# Side-chain requirements of a minibinder against nitrile hydratase subunit beta

The target is nitrile hydratase subunit beta from Alphaproteobacteria.

Target sequence: MNTANPQLEGLYLAVAAINRLLVEKGVLSHEEIQGALQAAERTVLADDKPLAVSTSHQKAIAFPIRLLLLANEASEQGTKCCFEDLAREVGRRT

Starting binder sequence: MTIAEALKDLQRAAKSGDLDKVVDAGEDFLNAVDEHKKHESKAAVKSYLIRGLVITEVDMIAALEAGDFKAFAKLTSNLIKILEKLIDLFNN

The predicted pose of the binder on its target:
């Protein structure tokens, strides 16, 4: 995910910008976005099957959720973060 | 089908990783919102829409990673419709 995939990077940034705009307009709160993303993360990480087959699939699905959680956190703190910084931090925490 | 049932189907489709099912469940979810929002509290409809929004955002990312541009386009359309409903709910 640290590799230069500009289409994917653009999509992550656009989604984060949409979420940020919704908060700026008062449509949603940072807490509501965080809660929904955390619920999605819990759903993806629920272990309904033996460990061996689903683990890499779960990690692949969890990465975008975790990146959007960090983007929302940065937006709440007023911190400007580029995609590379967010992706590096997701990798550091996992 | 109720909004809650449609959201549950959307969550189940997303966990399966089957992008065609996610697209179909997202469309069913949007239809359920239109048909049933007058029977739900504003807070409940908002909660359903937020959860549908983040699932659709994650699935758009998954579709692009998979190179499934047809699913990506359909999911983007669903995302826009969810955003329109959230904005409409906030304004009304």
């Amino acid at each position: 995910m640290n590799t230069a995939n500009p289409q994917l990077e653009g999509l992550y940034l656009a989604v984060a910008a949409i979420n940020r705009l919704l908060v700026e307009k008062g449509v949603l709160s940072h807490e509501e976005i965080q809660g929904a993303l955390q619920a999605a993360e819990r759903t993806v990480l629920a272990d309904d099957k033996p460990l061996a087959v689903s683990t890499s699939h779960q990690k692949a699905i969890a990465f975008p959720i975790r990146l959007l959680l960090l983007a929302n956190e940065a937006s709440e703190q007023g911190t400007k973060c580029c995609f590379e910084d967010l992706a590096r931090e997701v990798g550091r925490r996992t | 089908m109720t909004i809650a049932e449609a959201l549950k189907d959307l969550q189940r489709a997303a966990k399966s990783g089957d992008l065609d099912k996610v697209v179909d469940a997202g469309e069913d979810f949007l239809n359920a919102v239109d048909e049933h929002k007058k029977h739900e509290s504003k807070a409940a409809v908002k909660s359903y829409l937020i959860r549908g929004l983040v699932i659709t955002e994650v699935d758009m990312i998954a579709a692009l990673e998979a190179g499934d541009f047809k699913a990506f386009a359909k999911l983007t359309s669903n995302l826009i419709k969810i955003l329109e409903k959230l904005i409409d709910l906030f304004n009304n």

All structures and effects on binding described here are computational predictions, not measurements.

## Binder helices 3 and 4

The first mutant carries L86→G in binder helix 4. The starting design cannot be placed reliably on the target, so L86 has no assignable partners. The substitution is predicted to destabilize the complex. The placement stays uncertain, although glycine may plausibly weaken the helix.

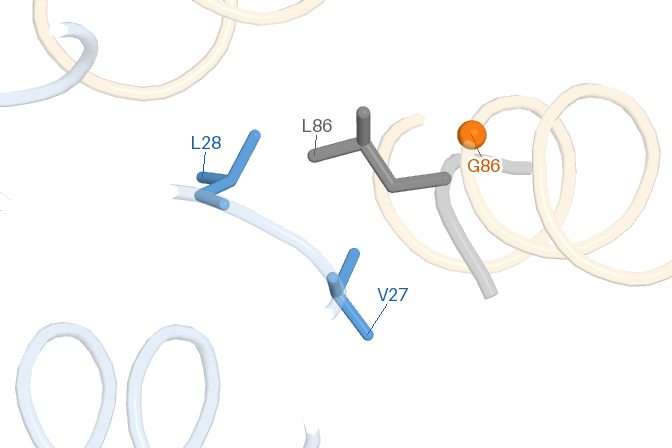
L86→G near target V27 and L28, with the old side chain in gray, the new residue in orange and target residues in blue. Each close-up shows one of several predicted models, with close polar atoms joined by dashes; some don't hold up in repeat predictions, and the text doesn't count them.

I50→Y puts an aromatic ring on binder helix 3, replacing an isoleucine whose contacts are likewise undefined. This mutant scores below the starting design. The ring may be too bulky, but there is no dependable geometry to confirm it.

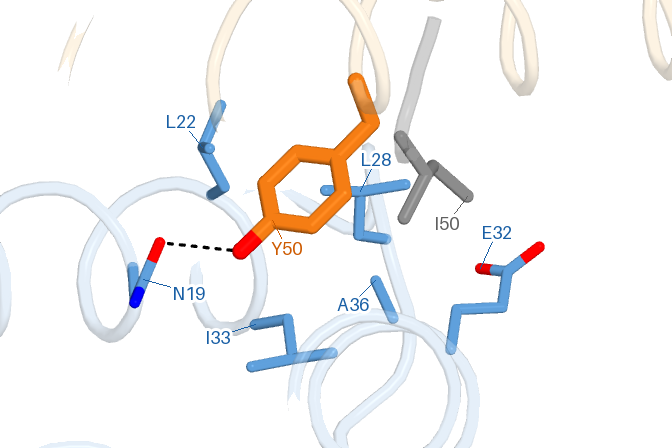
I50→Y with target N19, L22, L28, E32, I33 and A36.

One turn earlier, K46→T shortens a binder lysine, again without known partners. The calculation disfavors it. The binding mode remains unresolved, so contacts cannot explain the loss.

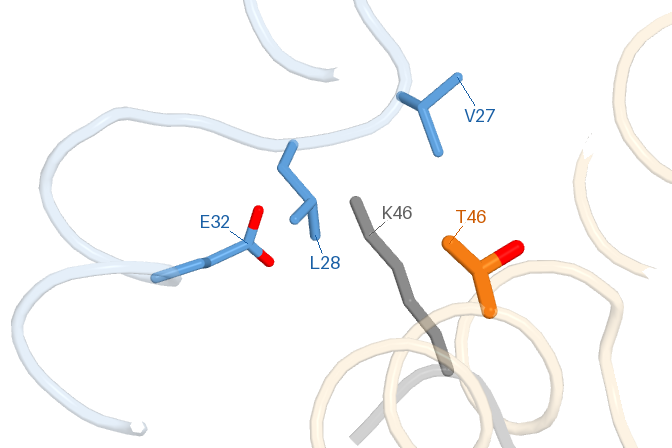
K46→T in the starting design, beside target V27, L28 and E32.

## Binder helix 1

A14→F exchanges a methyl group with no assignable contacts for a large aromatic side chain. The mutant is predicted to bind far better and becomes the working design. The complex now has a well-defined arrangement, with binder F14 lying against target A40, V44 and I61. The ring probably anchors helix 1 in a hydrophobic patch that alanine is too short to fill.

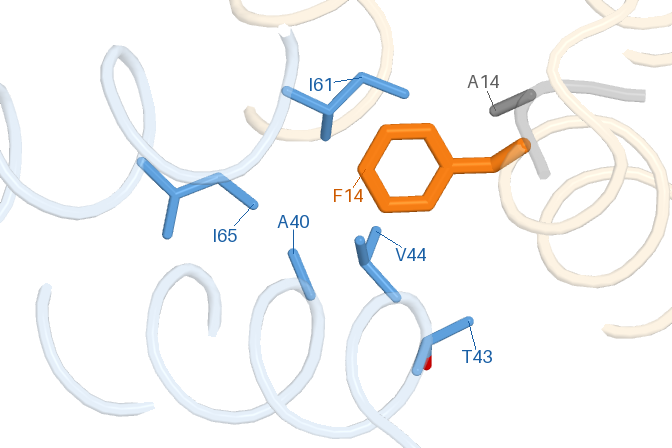
A14→F among target A40, T43, V44, I61 and I65.

## The target loop around V27 and the following helix

F90→A removes a binder ring that rests on target G26 and V27. The predicted affinity is essentially unchanged, and the working design keeps F90. Alanine still reaches target V27, which suggests that the ring adds little.

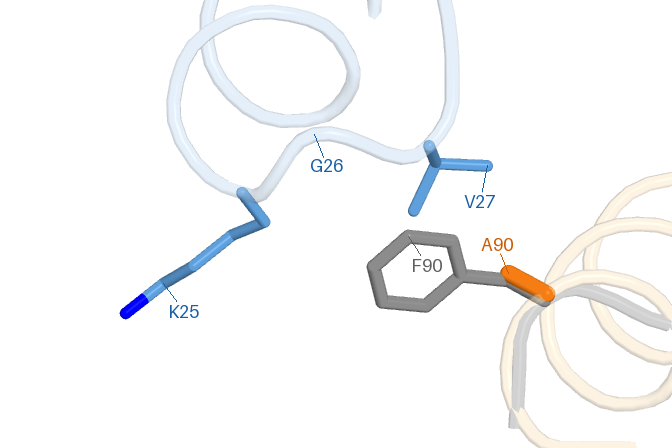
F90→A beside target K25, G26 and V27.

Binder I50 now touches target L28 and E32, and I50→M replaces it with a longer, unbranched side chain. The substitution is expected to reduce affinity sharply. Methionine keeps these neighbors and adds target A36, so lost contacts are not the explanation. A long nonpolar group may be poorly suited to a site beside the charged E32.

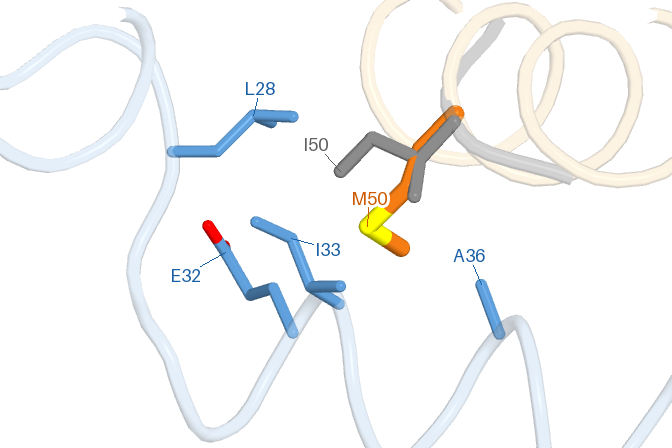
I50→M with target L28, E32, I33 and A36.

## The target helices bearing L11 and P64

I61→A truncates a binder isoleucine that sits against target L11, Y12 and P64. The mutant scores far below the working design. Alanine retains only target Y12, and the likely cost is a gap where the larger side chain bridges neighboring target helices.

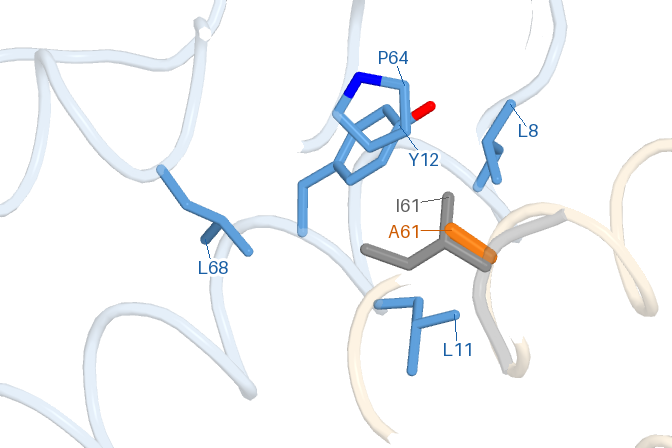
Binder I61→A among target L8, L11, Y12, P64 and L68.

F72→Y adds a hydroxyl to a ring on binder helix 4 that touches target L11. The calculation is indifferent, and F72 stays. Tyrosine preserves the contact, though binder L83 loses touch with target L22. The ring common to both residues probably supplies what this position needs.

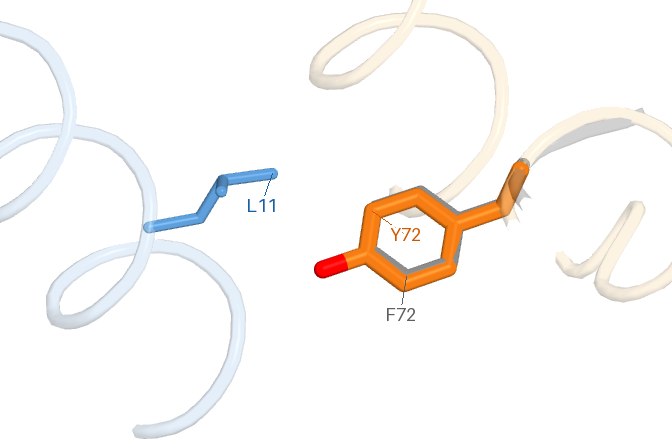
F72→Y next to target L11.

Binder V58 contacts target I61, P64 and I65, and V58→T turns one of its methyl groups into a hydroxyl. This is predicted to destabilize the complex greatly. Threonine keeps target P64 and I65 but loses target I61, while binder F14 gains I65. Because valine and threonine are so similar in shape, the penalty probably comes from burying a polar group without a partner.

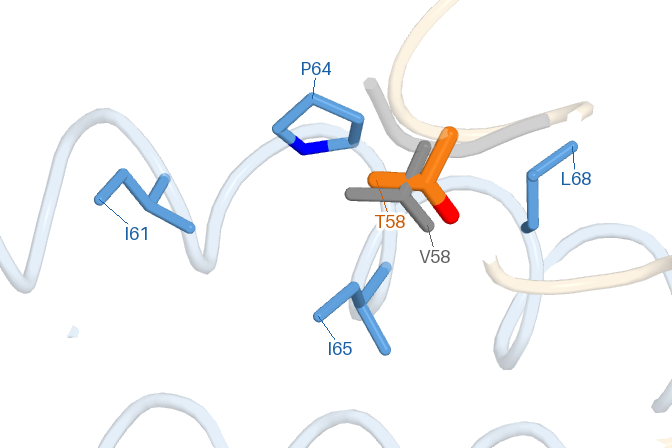
V58→T facing target I61, P64, I65 and L68.

E57→D shortens a binder glutamate that lies along target V15 and hydrogen-bonds to target N19. The mutant is predicted to bind far worse, and its position on the target becomes uncertain. The charge is conserved, so reach is the likely problem: aspartate may be too short to cover V15 and meet N19.

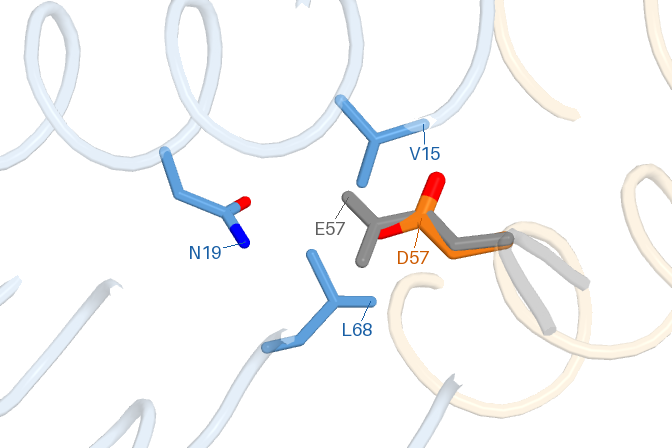
E57→D with target V15, N19 and L68.

## The periphery of the interface

K46→T is now tested in the working design, where the lysine forms a salt bridge with target E32 and a hydrogen bond to the backbone of target V27. The calculation strongly disfavors it. Threonine only grazes target L28, and it presumably lacks the length and charge to replace those polar interactions.

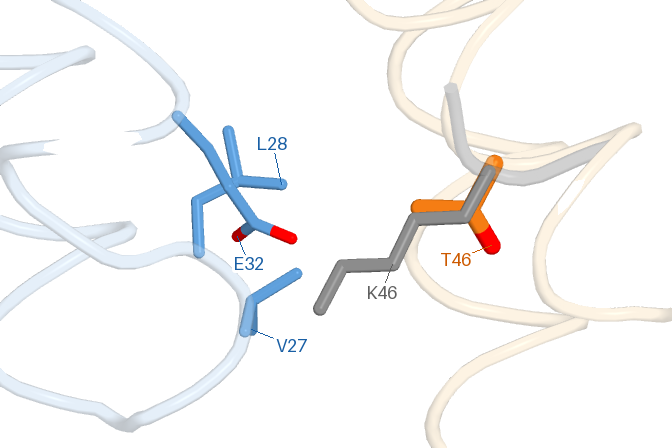
K46→T in the working design, beside target V27, L28 and E32.

At the other end of binder helix 3, L64→P replaces a leucine in contact with target L8 and L11. The substitution is expected to reduce affinity. Proline makes only marginal contact with L11, although binder I61 gains target V15. Lost hydrophobic surface and strain in the helix could both contribute.

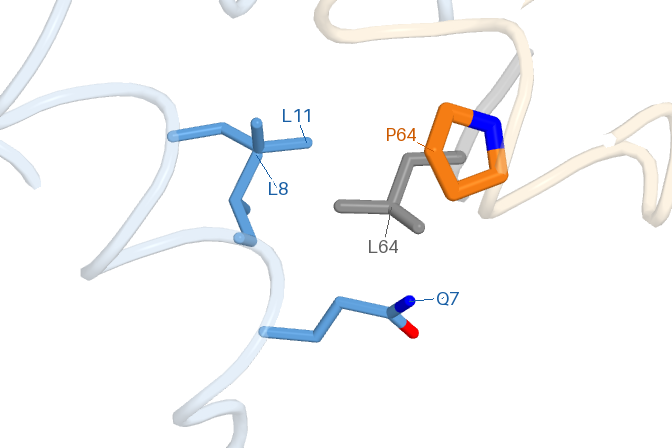
L64→P near target Q7, L8 and L11.

K15→Y alters a lysine on binder helix 1 that pairs with target D48 and leans on target K49. The mutant scores below the working design. Tyrosine spreads over target T43, V44, K49 and P50 and hydrogen-bonds to the K49 backbone, but the salt bridge disappears and binder F14 loses target A40. The added contacts may not repay the loss of charge or the disturbance to the neighboring ring.

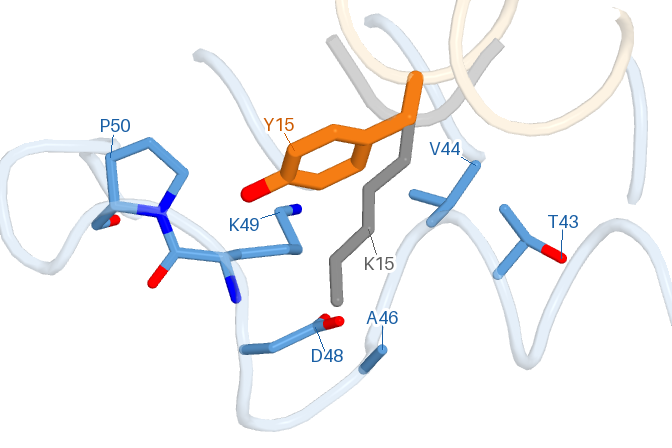
K15→Y with target T43, V44, A46, D48, K49 and P50.

## The target surface at L28 and E32

I50→W places the largest aromatic side chain where binder isoleucine meets target L28 and E32. It is predicted to destabilize the complex severely. No trustworthy arrangement remains, perhaps because the indole cannot fit between the chains.

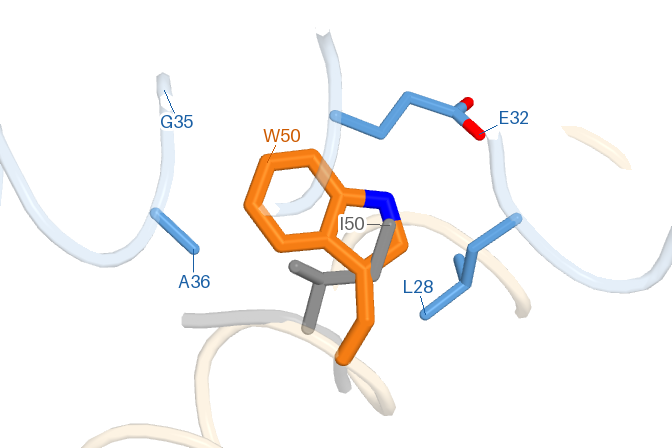
I50→W with target L28, E32, G35 and A36.

I50→T puts a smaller, polar residue against the same target L28 and E32. This substitution is expected to enhance affinity and joins F14 in the working design. Threonine keeps L28 and withdraws from E32. Elsewhere, binder K46 exchanges its hydrogen bond to target V27 for contact with L28, binder R51 reaches target A36, and the backbone of binder K15 hydrogen-bonds to target H57. Removing nonpolar bulk beside E32 may allow the whole binder to settle more comfortably.

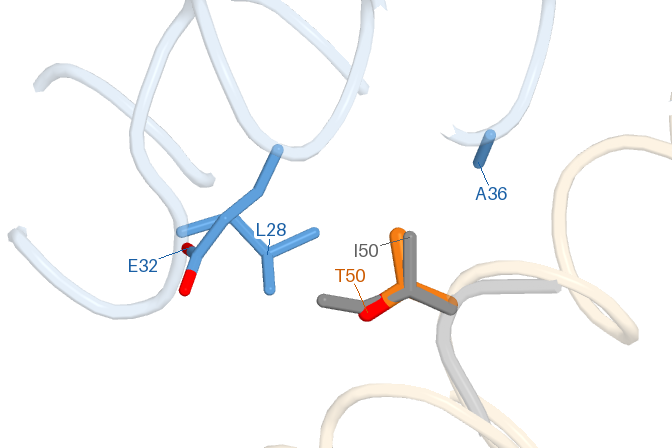
I50→T with target L28, E32 and A36.

## The hydrophobic surfaces at target I61 and L22

A62→L enlarges a residue on binder helix 3 that only brushes target I61. The calculation favors the mutant, and the leucine is carried forward. It makes fuller contact with target I61, while binder F14 extends to target I65. Binder K15 gains target T43 and V44 and gives up its salt bridge with target D48, so that pairing appears dispensable. Better filling of the hydrophobic patch is the probable benefit.

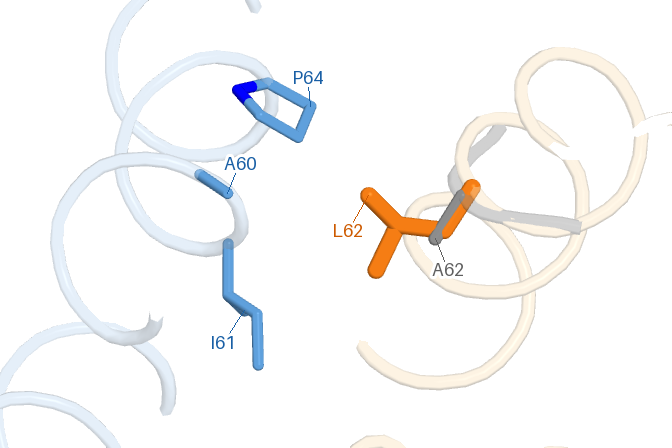
A62→L facing target A60, I61 and P64.

L83→V shortens a side chain on binder helix 4 that touches target I18 and L22. The mutant scores about level with the working design, which retains L83. Valine loses I18 and scarcely reaches L22, implying that these contacts contribute little.

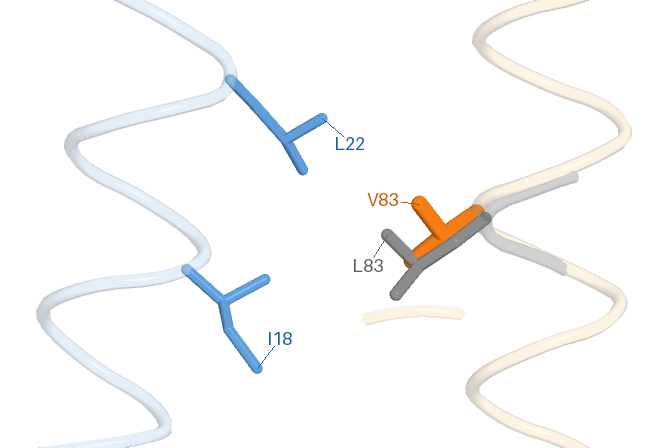
L83→V beside target I18 and L22.

## The target segment from G26 to A36

In the working design, binder T50 now contacts target L28 and A36, and T50→Q lengthens it while keeping it polar. Predicted binding is about the same, so T50 remains. Glutamine touches target L28 and E32 and hydrogen-bonds to the latter, while binder K46 loses its packing against E32 and binder R51 leaves A36. These changes may cancel. Glutamine is similar in length to the disfavored methionine, which suggests that polarity matters here and that size alone does not decide the outcome.

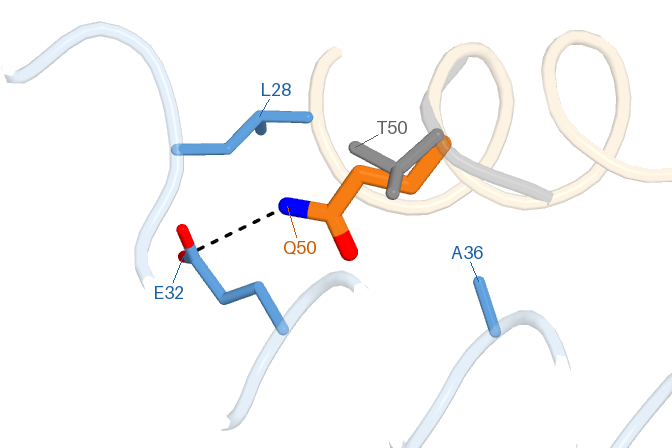
T50→Q with target L28, E32 and A36.

F90→Q replaces the binder ring lying over target G26 and V27 with an amide. No appreciable change in affinity is expected, and F90 is kept. Glutamine touches V27 and hydrogen-bonds to the G26 backbone, and binder K46 regains its bond to the V27 backbone. Together with the alanine mutant, this points to a permissive position.

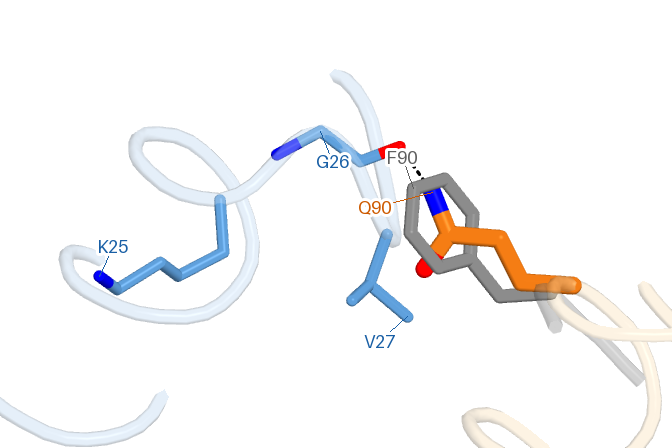
F90→Q beside target K25, G26 and V27.

## The interface as a whole

The best design in the series is A14→F + I50→T + A62→L. It is predicted to bind far better than the starting design, and its interface is modelled with confidence.

Final binder sequence: MTIAEALKDLQRAFKSGDLDKVVDAGEDFLNAVDEHKKHESKAAVKSYLTRGLVITEVDMILALEAGDFKAFAKLTSNLIKILEKLIDLFNN

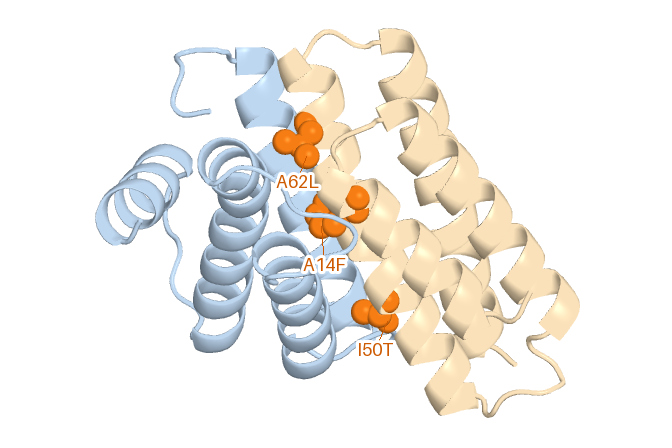
The whole final complex, with the target in pale blue, the binder in pale orange and the side chains that differ from the start as orange spheres.

The predictions favor a binder that covers the target's hydrophobic helical surface with well-fitted nonpolar side chains. Binder F14 supplies a large ring against target A40, V44, I61 and I65, supported by a leucine at binder position 62. Along helix 3, binder V58, I61 and L64 continue this surface from target I65 and P64 to Y12, L11 and L8.

The favored polar contacts depend on long side chains: a glutamate at binder position 57 to reach target N19, and a lysine at position 46 to pair with target E32. Binder position 50 does best with a neutral polar residue such as threonine or glutamine, and position 15 prefers lysine to tyrosine. Binder positions 72, 83 and 90 tolerate the replacements tested.

The calculations argue against aromatic or long nonpolar residues at binder position 50, a hydroxyl at 58, and shorter side chains at 46, 57 or 61. They also disfavor the helix-weakening residues proline at 64 and glycine at 86. Extra contacts alone do not ensure better predicted binding, which appears to depend more on matching each side chain's length and polarity to the target surface it faces.